# Fitting a minibinder to a bacterial nucleotidyl transferase domain

A surface that mixes greasy and charged groups poses two problems at once: a binder must cover the first without stranding the second away from water. Here that surface belonged to a bacterial polymerase nucleotidyl transferase domain-containing protein, and the binder was a helical chain of 78 residues. All structures and outcomes were computed, so they represent predictions rather than measurements.

Target sequence: MASPGSETEKIITRYCEQLKKMGIVVEQTILFGSHARREAREGSDIDLVIVSSAFKDMSTRERLELLGIAAARLWQPIEALGYTPEESAHVEPATFLENIMQTGIPMG

Starting binder: MTKEERIAVKLALRFAKIWFADPDFPRDRAERDRNIIYETAKDDPDAQELLRKLFPIIFERWEEYVAEEKAKRKKKKQ

Predicted complex (target, then binder):
Amino acid sequence: MASPGSETEKIITRYCEQLKKMGIVVEQTILFGSHARREAREGSDIDLVIVSSAFKDMSTRERLELLGIAAARLWQPIEALGYTPEESAHVEPATFLENIMQTGIPMG
Amino acid sequence: MTKEERIAVKLALRFAKIWFADPDFPRDRAERDRNIIYETAKDDPDAQELLRKLFPIIFERWEEYVAEEKAKRKKKKQ
């Protein structure tokens, strides 16, 4: 499995710090997509799963909006999905999330 | 298109996808999201100019879509 570049790791670290400022303490980060496969080109999206207990009382729309605001504040092409620890632990078979959890790169 | 302009387009379109996914998405929240992007881009004149052309188009198309979706709901209730 390919490893992300050091610049991508720095961007993800800043993203998690931004999320923390917004009330989202990141408990786990999983990189997927082209960066995880080392197929990324200049301008490729950074695809992340963010696991946080703070998402518990948030709808899918609220999570995507908050995660998008964080990406905008850093001016980075980050496409993030948010799940609670319970949701990430109880993944239904043959779903997109299952594939990400099995094949993605844990970043912290 | 510059790297900064490409990022601007990607961010704008991601928010548009969120807004289009829910016909009941509050207009004031969409405007807040747009304004955050404008504020973040303020130091890049080319990205700023592109966004100021792009967002009005996005909002116009979104308003048309919302009107169509609400009309469909009214017909189904009748």

Binder helices 1 and 2 lay against a target helix presenting L64, I69 and W75, with acidic and basic residues around it. Each mutant was made from, and compared with, the best design so far, called the template.

## The helical face and its borders

The first mutant combined F15I and R29Q. Binder F15 had rested on target G68 and I69, while R29 formed a salt bridge with target E65 near the like-charged R61. The predicted affinity trailed that of the template, which was retained. No reliable pose emerged. Losing a flat ring over the glycine, or losing the salt bridge, could have been responsible.

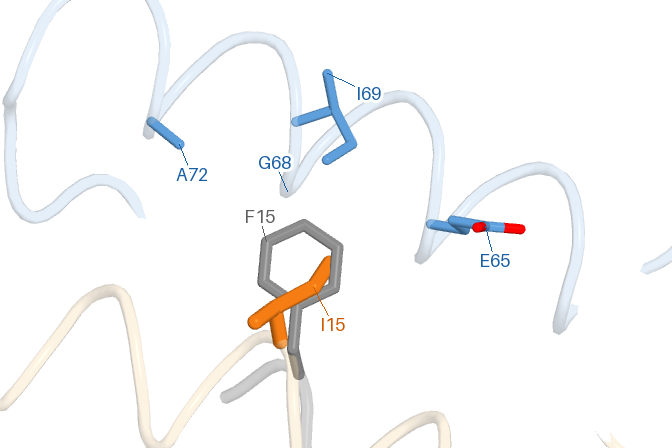
F15I beside target E65, G68, I69 and A72, with the old side chain gray, the new one orange and target residues blue. Dashes in these pictures mark polar contacts in a single prediction; the text follows the consensus of the predictions, so the two can differ.

R14N and T40M changed a residue lying against target E79 and another against target R73 and W75. Together they boosted predicted binding, and the mutant became the template. Both positions kept their partners, while binder K17 gained a salt bridge to E79 and K10 packed against target D45. Methionine may have covered the tryptophan better, or shortening R14 may have made room for the lysines.

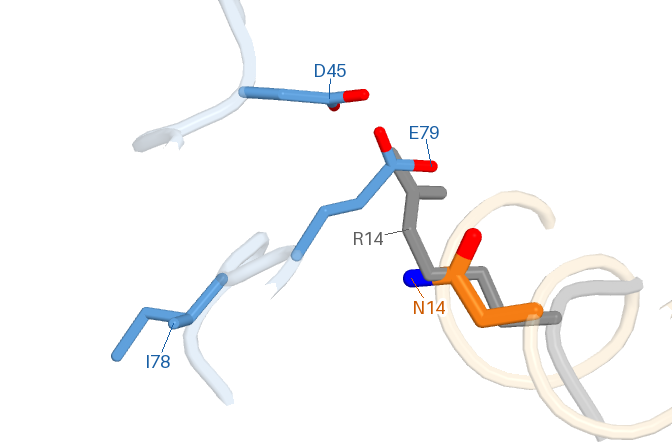
R14N with target D45, I78 and E79.

I7T was paired with M40W. Binder I7 had touched target W75, Q76 and P77, and M40 had touched R73 and W75. This form was predicted to perform far worse than the template and was discarded. It had no dependable pose, but threonine offers less nonpolar surface than isoleucine, and a rigid tryptophan might not fit where methionine could bend.

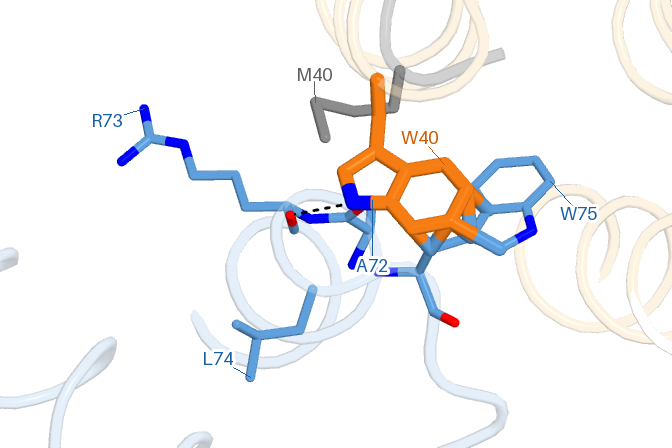
M40W with target A72, R73, L74 and W75.

I7F altered the same contact with target W75 through P77, while D33N removed a binder carboxylate pressed against target E65. The computed affinity fell far below the template's, and neither swap was kept. The complex could not be modelled with confidence. Neutralizing D33 should have eased repulsion, so crowding by the phenyl ring was one possibility, though the aspartate may have had a role of its own.

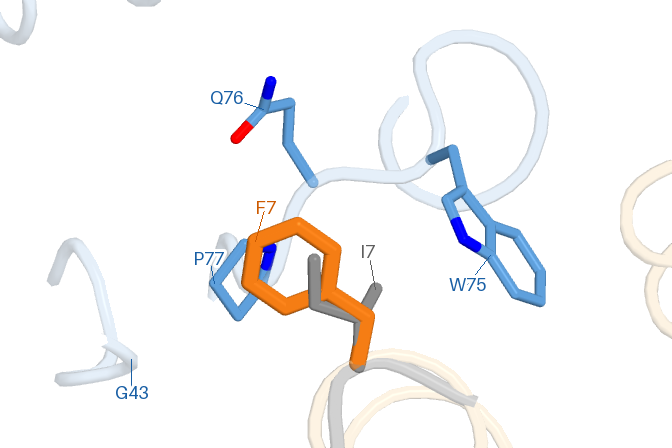
I7F with target G43, W75, Q76 and P77.

## Helix 3 and the surroundings of target W75

A67K changed a residue in binder helix 3 that had no lasting contact with the target. It left predicted binding essentially unaltered, and the template stood. The lysine also stayed clear of the target, which probably explained the indifference.

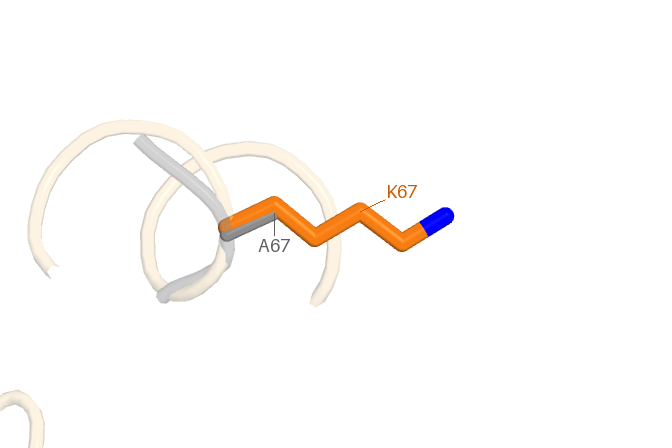
A67K, with no target residue near enough to be drawn.

M40Q and A41W changed neighbors that both lay against target W75, with M40 also reaching R73. The mutant was predicted to perform far worse than the template and was dropped. No trustworthy pose was found. Glutamine would put a polar group on a greasy contact, and tryptophan would demand much more room than alanine, so either could have interfered.

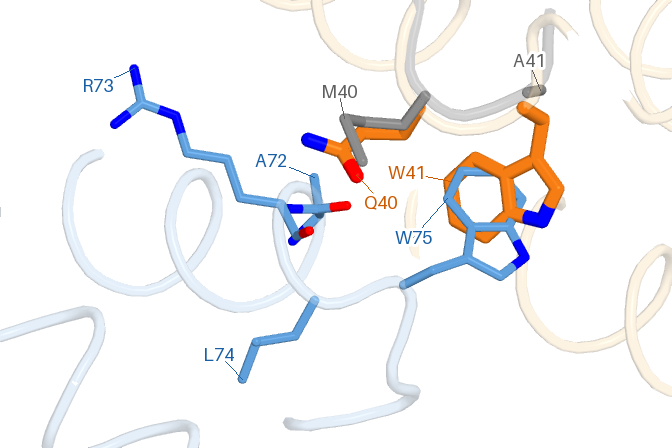
M40Q and A41W, laid onto the earlier design's pose, with target A72, R73, L74 and W75.

K10L was combined with M40W, replacing the lysine that formed a salt bridge with target D45 and the methionine on R73 and W75. The expected affinity trailed far behind that of the template, which remained in place. Again the pose was uncertain. M40W had now appeared in two poorly rated mutants, but never alone, and leucine's inability to pair with D45 was an equally plausible cause.

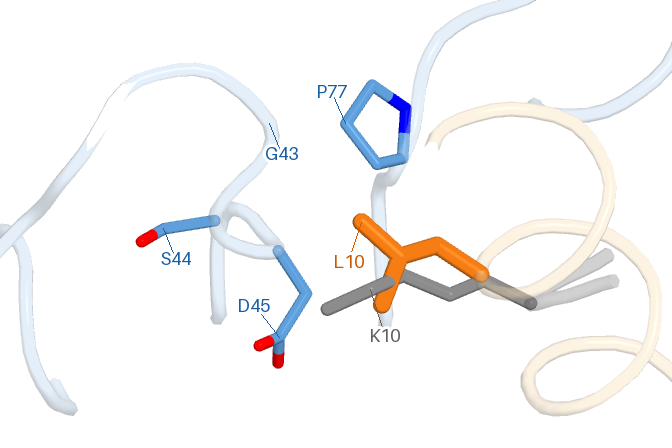
K10L with target G43, S44, D45 and P77.

A8G removed a methyl group that had rested on target W75. The swap strengthened predicted binding and entered the template. Glycine only grazed the ring, but the backbone of binder E4 gained a hydrogen bond to W75, and binder L51 came into contact with it. Although glycine usually destabilizes a helix, here it apparently let the tryptophan settle more closely among its other neighbors.

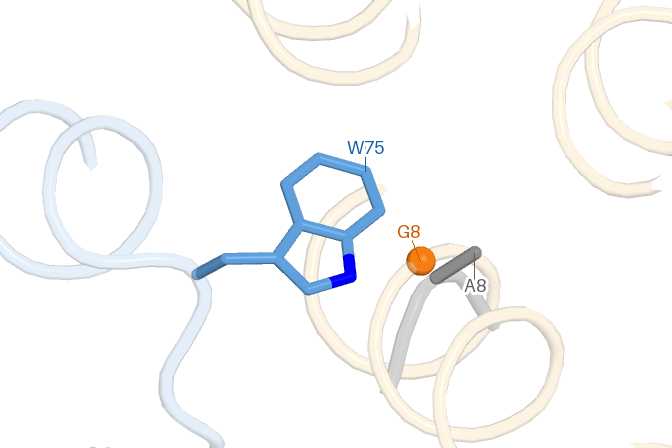
A8G with target W75.

## Along helix 1 and into the loop

F15L and R32Q changed the binder ring over target G68 and I69 and an arginine paired with target E65. This form was predicted to perform worse than the template and was set aside. Leucine kept both neighbors and binder D33 reached I69, but Q32 made no stable contact, and the recently gained E4 and L51 contacts with W75 disappeared. Both mutants lacking F15 had also lost an arginine beside E65, so the ring's value could not be separated from that of the charges.

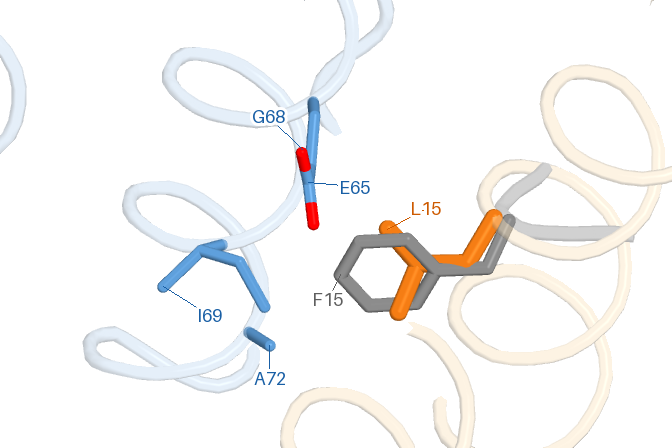
F15L with target E65, G68, I69 and A72.

D22K reversed the charge of a binder loop residue that packed against target R61 and formed a salt bridge with it. The modelled affinity was below the template's, so the aspartate stayed. Lysine scarcely reached R61, binder F25 lost contact with target E65, and the bridge from binder R6 to target E42 vanished. Replacing attraction with repulsion probably loosened the fit beyond the loop itself.

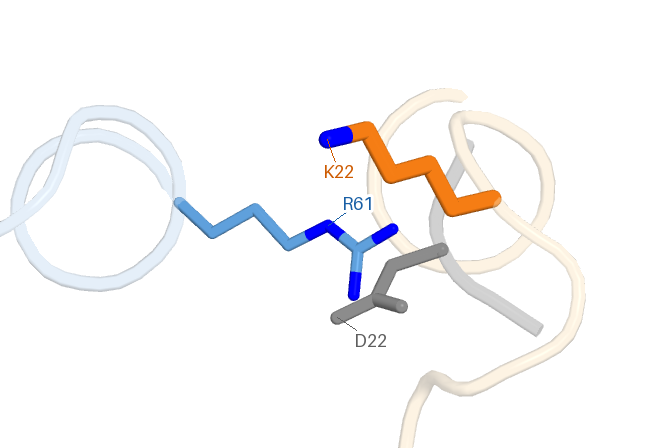
D22K with target R61.

E4N replaced a glutamate that hydrogen-bonded to target W75 through both side chain and backbone. In this binder the swap improved predicted binding, and it was carried forward. Yet asparagine made only slight contact with W75, and binder L51 no longer packed on the ring. The contacts did not explain the gain.

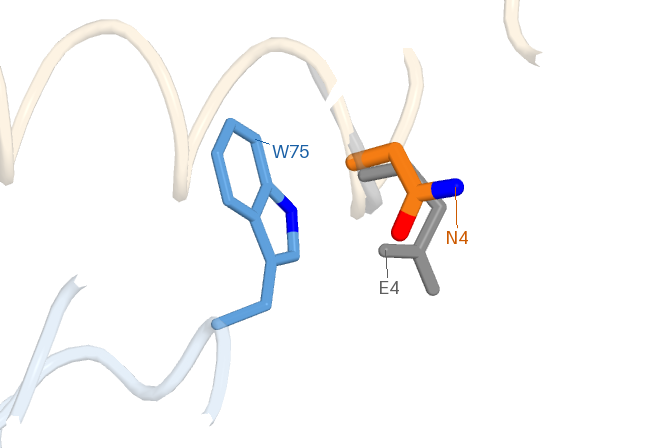
E4N with target W75.

I18A shortened a side chain lying on target L64, and E49R reversed a helix 3 charge with no persistent target contact. The mutant was predicted to outperform the template and replaced it. A18 touched both L64 and E65, while R49 remained outside the interface. Binder N4 now hydrogen-bonded to target W75, N14 bonded to the backbone of target I78, and F15 reached target A72. These gains suggested that alanine let helix 1 sit closer, although an effect of R49 could not be excluded.

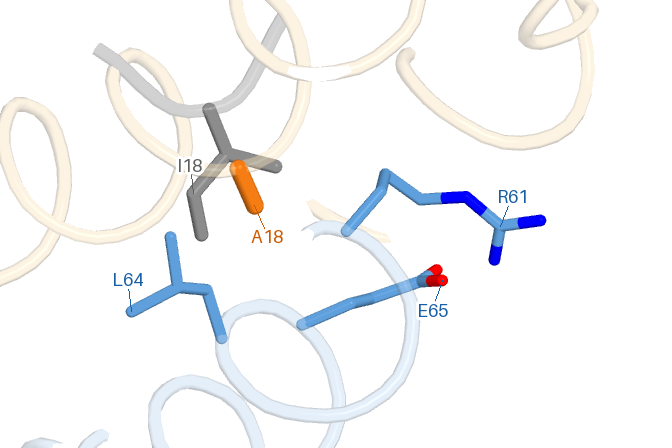
I18A with target R61, L64 and E65.

## The central patch and the acidic flanks

L11Q and F25W changed the binder leucine on target A71, A72 and W75 and the phenylalanine on target R61 and E65. The predicted affinity lay far below the template's, and both swaps were rejected. Q11 kept its neighbors and added hydrogen bonds to the backbone of target A72 and Q76. W25 added target E62, and binder R29 was no longer close to R61. The extra contacts may not have repaid the cost of burying a polar amide, or the larger ring may have strained the fit.

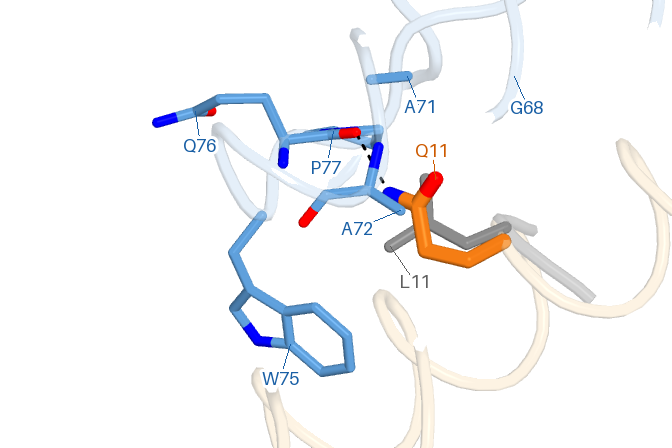
L11Q with target G68, A71, A72, W75, Q76 and P77.

K10W replaced a lysine that by now packed on target D45 and P77 and formed salt bridges with both D45 and E79. It sharply reduced predicted binding and was not adopted. Tryptophan touched D45, P77, I78 and E79 but could make neither bridge. Binder I7 also lost target Q76, and N14 lost its bond to I78. Consistent with the K10L mutant, this position seemed to need positive charge more than nonpolar surface.

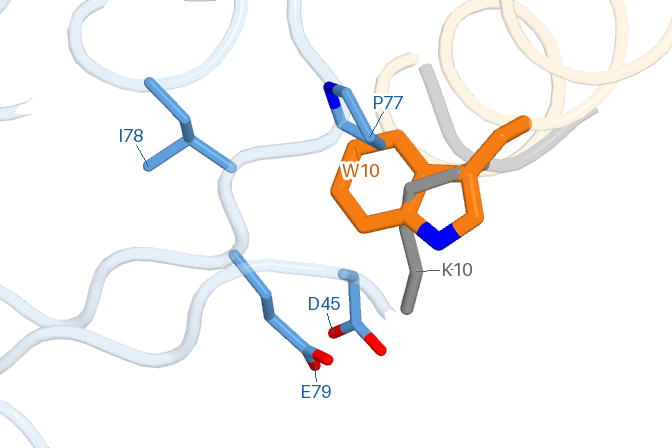
K10W with target D45, P77, I78 and E79.

N4D and D33N altered the binder asparagine bonded to target W75 and the aspartate beside target E65. This form was expected to perform worse than the template, which was kept. D4 preserved its hydrogen bond, and N33 replaced a like-charge contact with a hydrogen bond to E65, so the contacts gave no clear reason. An acid at position 4 may have been unfavorable, in keeping with E4N, but both mutants carrying D33N had also fared poorly.

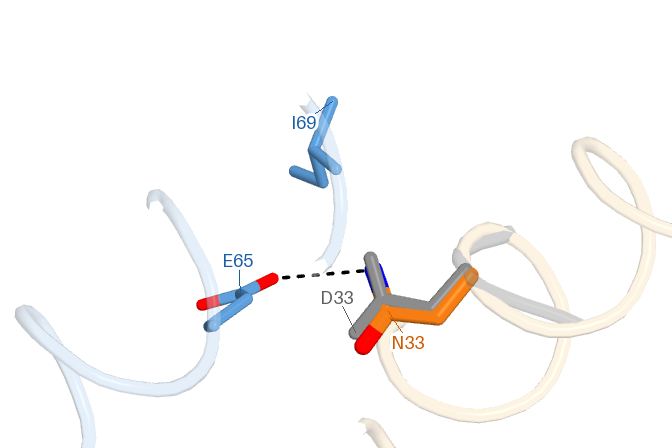
D33N with target E65 and I69.

K17E reversed the charge of a binder lysine paired with target E79. The computed affinity roughly equalled the template's, and the lysine was retained. Glutamate gave up the bridge and lay against target L64 instead. The bridge may have been worth little, perhaps because K10 also paired with E79.

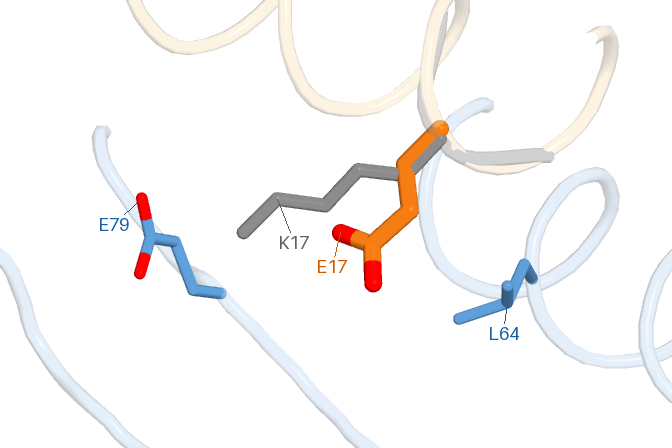
K17E with target L64 and E79.

I36N placed an amide where binder isoleucine had packed against target I69. It greatly weakened predicted binding, and the template was unchanged. Asparagine held no consistent contact with the target. Since this swap was made alone, it was good evidence that the nonpolar contact with I69 mattered.

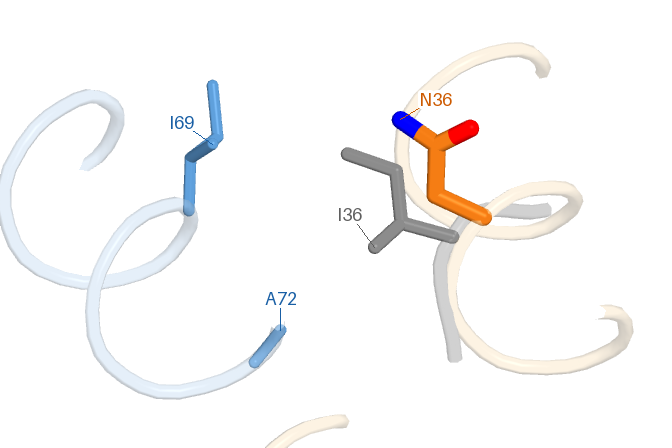
I36N with target I69 and A72.

## What the target wants from a binder

The best design carried E4N, A8G, R14N, I18A, T40M and E49R. Its interface was modelled with confidence, and its predicted binding was far better than that of the starting binder.

Final binder: MTKNERIGVKLALNFAKAWFADPDFPRDRAERDRNIIYEMAKDDPDAQRLLRKLFPIIFERWEEYVAEEKAKRKKKKQ

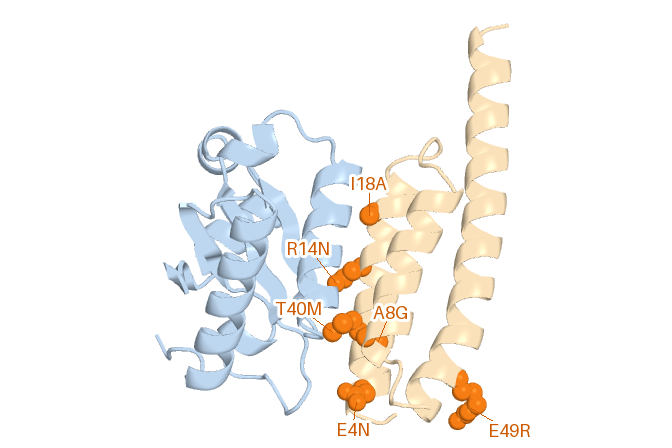
The final complex, with the target pale blue, the binder pale orange and side chains that differ from the start shown as orange spheres.

The predictions favored a closely fitted nonpolar center. Binder I36 covered target I69, F15 lay over G68, I69 and A72, and I7, L11, I37, M40 and A41 surrounded target W75. Of these, only I36 was tested alone. Small residues suited the close approach of helix 1: glycine at 8 and, less certainly, alanine at 18.

At the edges, the predictions favored a positive residue at binder position 10 for target D45 and E79, and a negative one at 22 for target R61. Asparagine suited position 4 near W75 and accompanied a gain at 14, where it came to bond with the target backbone. Binder R29 kept its bridge to E65, while positions 17 and 67 tolerated changes in charge.

The changes to avoid were a polar residue at 36, loss of the charge at 10 and reversal of the charge at 22. Paired swaps also argued, more tentatively, against polar or bulky aromatic replacements at 7 and 40, glutamine at 11 and tryptophan at 41. Added contacts were no guarantee of better predicted binding when their chemistry did not match the surface.